# Substitutions in a minibinder against a Cof-family hydrolase

The target was an Oscillospiraceae hydrolase of the Cof group, within subfamily IIB of the haloacid dehalogenase superfamily.

Target sequence: MSTLYITDLDGTLLNKQSAVSEHSAKIINQLIDQGALFSVATARSAASAMEKLSDIHFHLPVALMNGVLMFDTHTHTYTHHIAIDNVNAATVMDVMDKYGQTAYVFTFAQNQLYANYKCFSTQFQQKFCDERKSSGLKKFEMVDTFQSLLGVRDVIFFSMTGTYEQLLPICDELKTVTQGLNILMYKDFVEGIWFLEIFDASASKASALRYLKQYSGASEAVCFGDNYNDVDMMHTADRSYAVANAVDAAKQAATAVIGYNYNDAVAEFIREDYKKADIK

Starting binder sequence: GLTYIQKLRAAILFAIQYLFELEPLITEEDYEFMERFFKGFGELIEEYKKNLDPNSPDYEENLKLYKEAKKKYEYKKKEFEEKYRRYEERKQ

Every structure and outcome here reflects a computed view of the interface, not a laboratory measurement.

## 1. P24S+G40E

Carrying P24S+G40E, the binder was predicted to bind about as well as the starting design, which remained the incumbent. In the loop after helix 1, serine gave up proline's faint contact with target A47. In helix 2, G40 had only grazed target F124, whereas glutamate lay against F124, K127 and F128 and formed a salt bridge with K127. Losses in helix 1, including the hydrogen bond from R9 to target Q166, may have offset this gain.

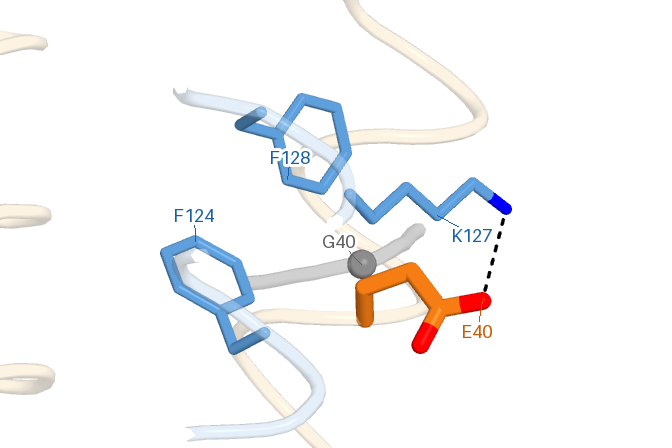
G40E beside target F124, K127 and F128, with the old residue gray, the new one orange and target residues blue. Only one of the repeated predictions is pictured each time, with dashes for its possible hydrogen bonds; some don't hold up in repeat predictions, and the text doesn't count them.

## 2. Q17E+E23T

Were Q17E+E23T adopted, the prediction indicated, the target would be held more weakly. Q17, in helix 1, had hydrogen-bonded to target S159 and T161. Glutamate kept the S159 bond but lost T161, possibly because a carboxylate cannot donate a hydrogen bond as an amide can. In the loop, threonine lost E23's contacts with target A47, S135 and L137. Either substitution could have been responsible, and neither was kept.

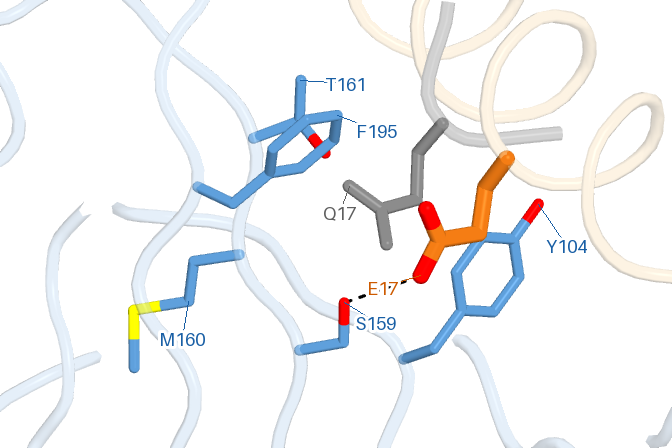
Q17E among target Y104, S159, M160, T161 and F195.

## 3. Y18W

According to the prediction, Y18W made the binder neither better nor worse at holding the target. The helix 1 tyrosine had rested against target Y104 and F140, while the larger tryptophan lay against R132 instead. One packing arrangement apparently replaced another of similar value, and the incumbent stood.

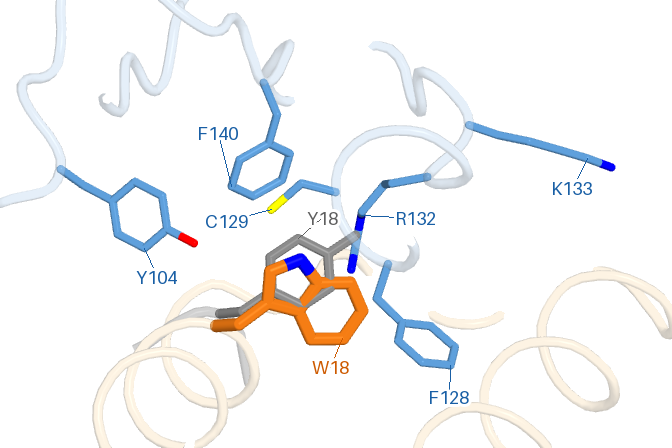
Y18W with target residues including Y104, R132 and F140.

## 4. F41W

The F41W mutant, set against the incumbent, was modelled as a roughly equivalent binder. Either ring at this helix 2 position met target F124, so the extra bulk found no new partner. Some contacts elsewhere lapsed without evident cost, among them that of binder E23 with target L137. Phenylalanine was retained.

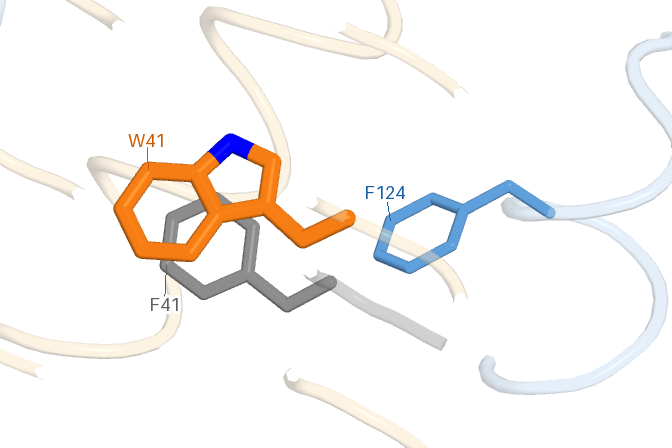
F41W next to target F124.

## 5. F14R+E21D

With F14R+E21D, the binder was predicted to be far weaker than the incumbent. In helix 1, F14 had nestled among target Y104, Y117, F124 and Q125, while E21 had lain against aromatic residues and formed a salt bridge with target K138. The mutant could not be placed reliably, so its contacts were unknown. A charge in an aromatic site and an acid of shorter reach were both plausible causes. The pair was discarded.

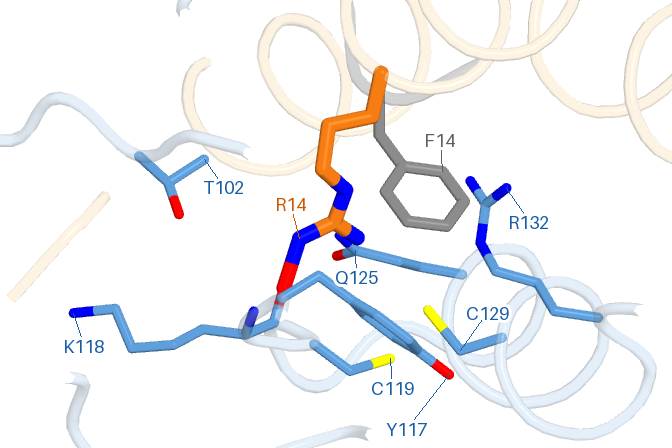
F14R with target residues including Y117, Q125 and R132.

## 6. E29W+G40M

Adopting E29W+G40M was expected to loosen the hold on the target. In helix 2, E29 had brushed target K133, and tryptophan found no lasting partner. Methionine reached target F124 and K127, but the binder shifted. Its L2 left target F120, its R9 lost the bond to Q166, and its E21, despite gaining contacts, approached the like-charged target E197. This rearrangement may have outweighed the added packing, and neither substitution was kept.

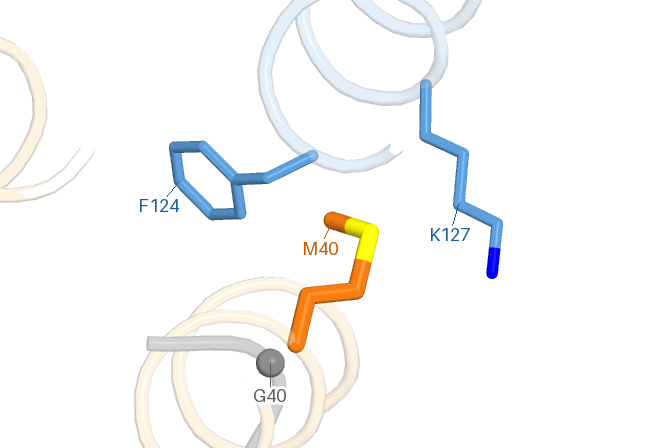
G40M beside target F124 and K127.

## 7. D30K

In the prediction, D30K made the binder worse at holding the target. The helix 2 aspartate had made only glancing contact with target K133, and the mutant had no dependable binding geometry. Reversing the charge near that lysine may have turned attraction into repulsion. Aspartate stayed.

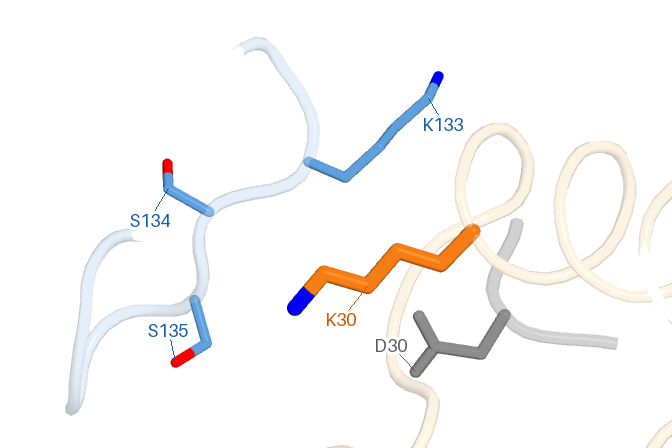
D30K near target K133, S134 and S135.

## 8. Y75E

The Y75E mutant was computed to be a stronger binder than the incumbent, and replaced it. The helix 3 tyrosine had made no persistent contact, and glutamate only skimmed target V190. The contacts did not explain the gain.

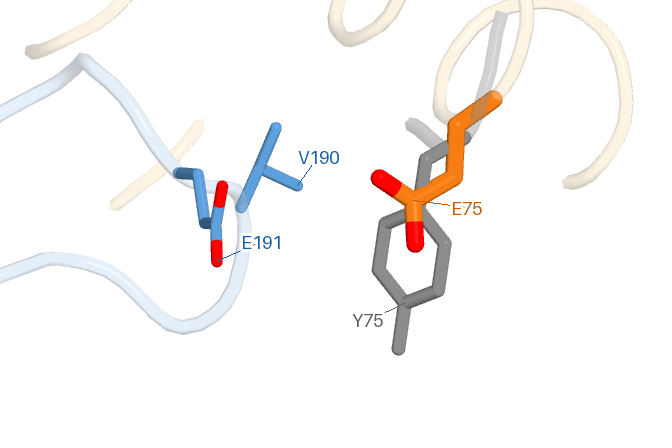
Y75E near target V190 and E191.

## 9. A10G

Carrying A10G, the binder was predicted to be weaker than the new incumbent. The alanine in helix 1 had pressed against target F120, whereas glycine merely grazed target T102. Removing the methyl group probably cost both packing and helix stability, and alanine was retained.

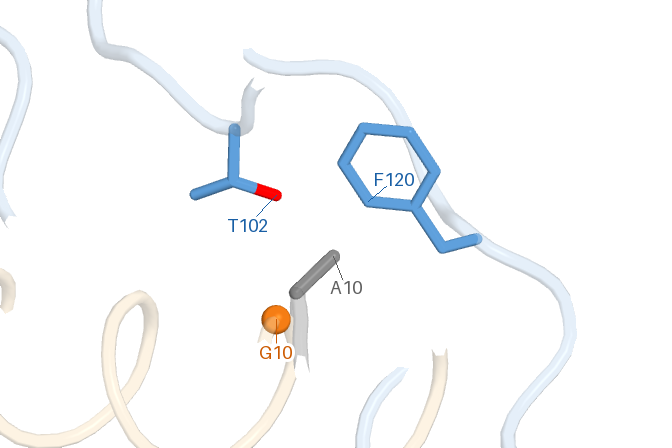
A10G with target T102 and F120.

## 10. D30T+F37W

Were D30T+F37W adopted, the target would be held far more weakly, according to the model. Within helix 2, neither residue at position 30 engaged the target consistently, and tryptophan met target F124 and F128 as F37 had. Elsewhere, binder F14 and Y18 lost target F128, and E23 lost its salt bridge to target K138. The larger ring may have disturbed its neighbours, although the missing negative charge could also have mattered. The incumbent stood.

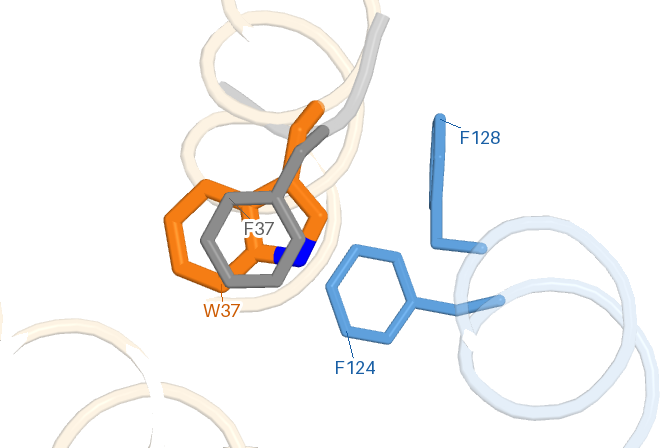
F37W beside target F124 and F128.

## 11. E68A+E75Y

According to the prediction, E68A+E75Y made the binder better at holding the target, and this mutant became the incumbent. In helix 3, E68 had lain against target E191, G192 and I193. Alanine kept G192 and I193 but left the acidic E191, plausibly relieving repulsion. Binder I16 also gained contact with target T161, and binder K72 with target I193.

The restored Y75 gave up the light touch on target V190. Because E75Y undid the earlier Y75E, the new incumbent differed from the start only by E68A, which therefore accounted for its advantage over that design.

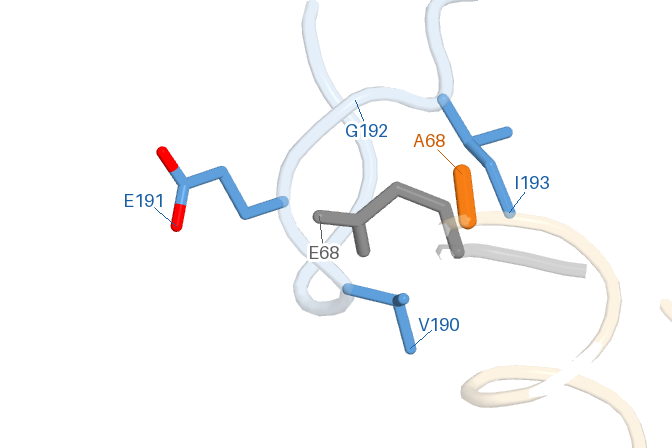
E68A against target V190, E191, G192 and I193.

## 12. E88K

Set against the incumbent, the E88K mutant was an equivalent binder in the prediction. Neither side chain, late in helix 3, made sustained contact with the target, which probably explained why charge reversal was tolerated. Binder F14 lost a backbone hydrogen bond to target Y104 without apparent penalty. The substitution was not kept.

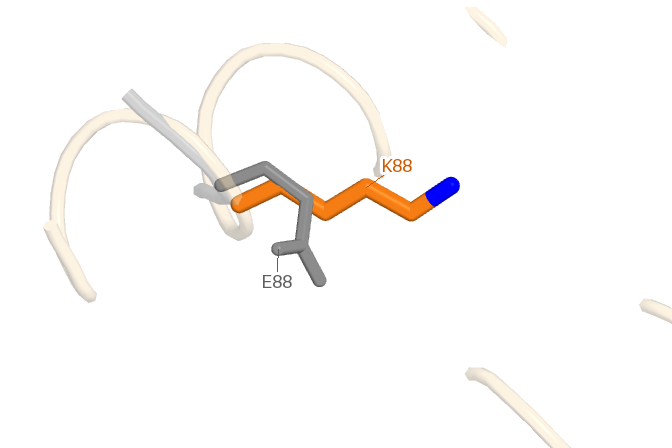
E88K, with no target residue near enough to be drawn.

## 13. F41L

Bearing F41L, the binder was predicted to perform much like the incumbent. Leucine preserved the helix 2 contact with target F124, while contacts elsewhere were gained by binder Q17 and lost by I16 and E23. Together with F41W, this suggested that hydrophobic side chains of several sizes could serve here. Phenylalanine stayed.

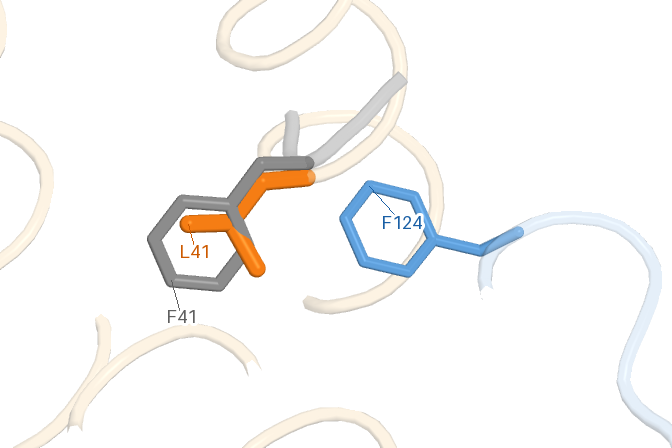
F41L next to target F124.

## 14. E23I+F37Y

If E23I+F37Y were adopted, a weaker hold on the target was expected. The loop glutamate had touched target A47 and L137, hydrogen-bonded to S135 and paired with K138. Isoleucine, whose side chain cannot make such polar bonds, had no regular partner. In helix 2, tyrosine kept target F128 but lost F124, perhaps because its hydroxyl suited that nonpolar patch poorly. The effects could not be separated, and both substitutions were dropped.

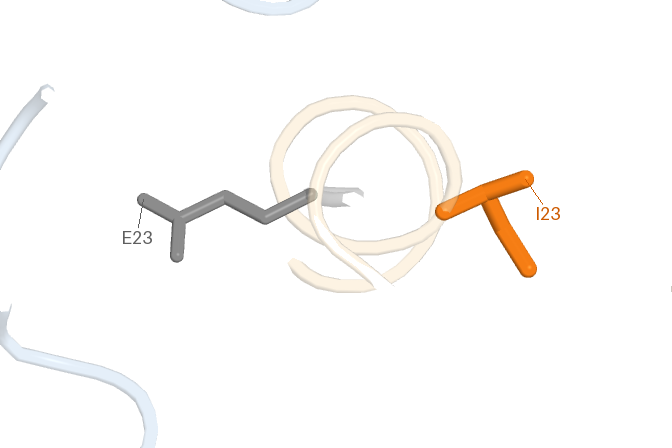
E23I, with the old binder laid onto the new pose and no target residue near enough to be drawn.

## 15. R9L+E23I

As modelled, R9L+E23I made the binder far worse at holding the target. Leucine in helix 1 lost R9's hydrogen bond to target Q166. Isoleucine in the loop touched target L137 but lacked the bonds to S135 and K138, and the binder adopted a different pose. These polar side chains may have helped to fix its orientation, although neither substitution was tested alone. The incumbent was unchanged.

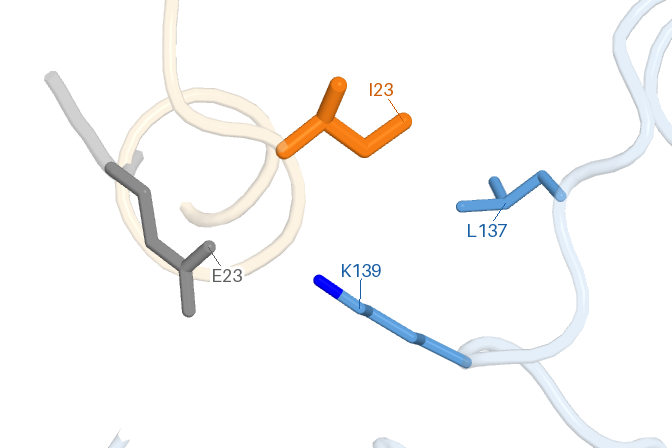
E23I near target L137 and K139, with the old binder laid onto the new pose.

## 16. F20K+Y75F

The F20K+Y75F mutant, compared with the incumbent, was predicted to be a stronger binder and took its place. In helix 1, F20 had simply rested on target F195. Lysine kept that contact and added a hydrogen bond to target Y186 and a salt bridge to E197, its hydrocarbon stem and charged tip apparently suiting this mixed surface. In helix 3, phenylalanine met target F189, where tyrosine had lacked a steady partner. Binder Q17 also gained a hydrogen bond to the backbone of target T161. Either substitution, or both, could have produced the improvement.

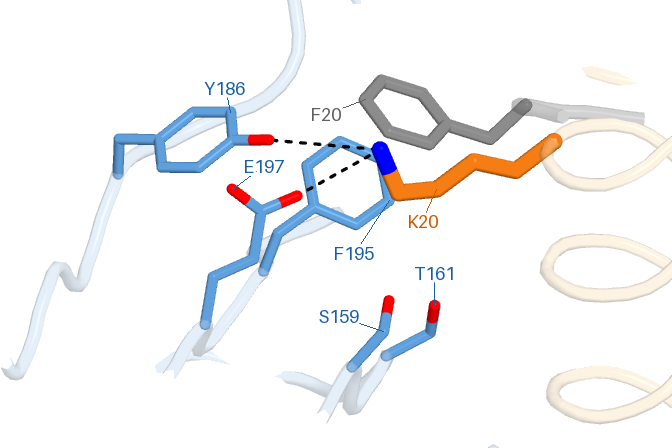
F20K among target S159, T161, Y186, F195 and E197.

## 17. D30E

Carrying D30E, the binder had about the same predicted strength as the incumbent, which was retained. In that design, D30 in helix 2 formed a salt bridge with target K133. Glutamate lost it, and binder Q17 lost its bond to the backbone of target T161. Considered alongside D30K, this suggested that negative charge in the neighbourhood mattered more than a particular salt bridge.

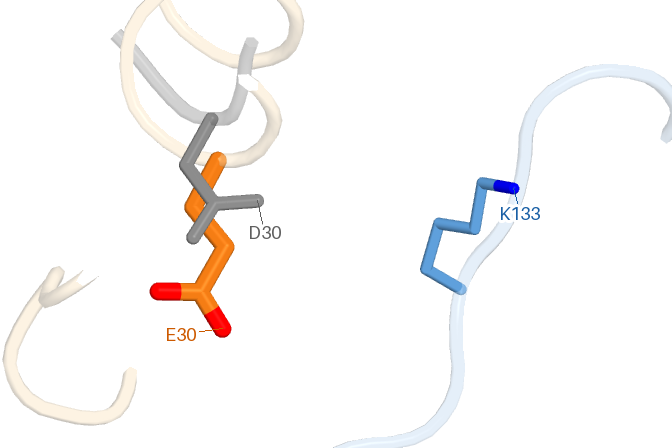
D30E near target K133.

## The final design

The best design was mutant 16, which differed from the start by F20K+E68A+Y75F. It was predicted to bind far better than the starting design, and its interface was modelled with confidence.

Final binder sequence: GLTYIQKLRAAILFAIQYLKELEPLITEEDYEFMERFFKGFGELIEEYKKNLDPNSPDYEENLKLYKAAKKKYEFKKKEFEEKYRRYEERKQ

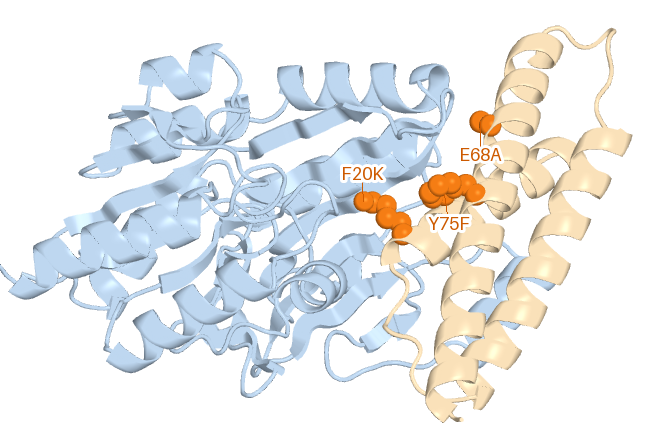
The final complex, with the target pale blue, the binder pale orange and the side chains that differ from the start as orange spheres.

## What the target wanted from a binder

The predictions favored a nonpolar face against target F120, F124 and F128, supplied by binder residues including A10, F14, Y18, F37 and F41. Position 10 preferred alanine to glycine, position 18 accepted tryptophan, and position 41 accepted leucine or tryptophan. Phenylalanine was the safest choice at 14 and 37, though replacements there were tested only in pairs.

Around that face, the favored designs made polar links from binder to target: R9 to Q166, Q17 to S159 and T161, E21 to K138, and E23 to S135 and K138. Every paired substitution that altered these binder residues lowered predicted binding. At binder position 30, near target K133, either acid served, whereas lysine was best avoided.

Along the target's stretch from Y186 to E197, the predictions favored small, neutral alanine over glutamate at binder position 68, beside target E191. They also favored the combination of lysine at 20, reaching target Y186 and E197, with phenylalanine at 75 against target F189. Added bulk was no general remedy, since no mutant that introduced tryptophan improved predicted binding.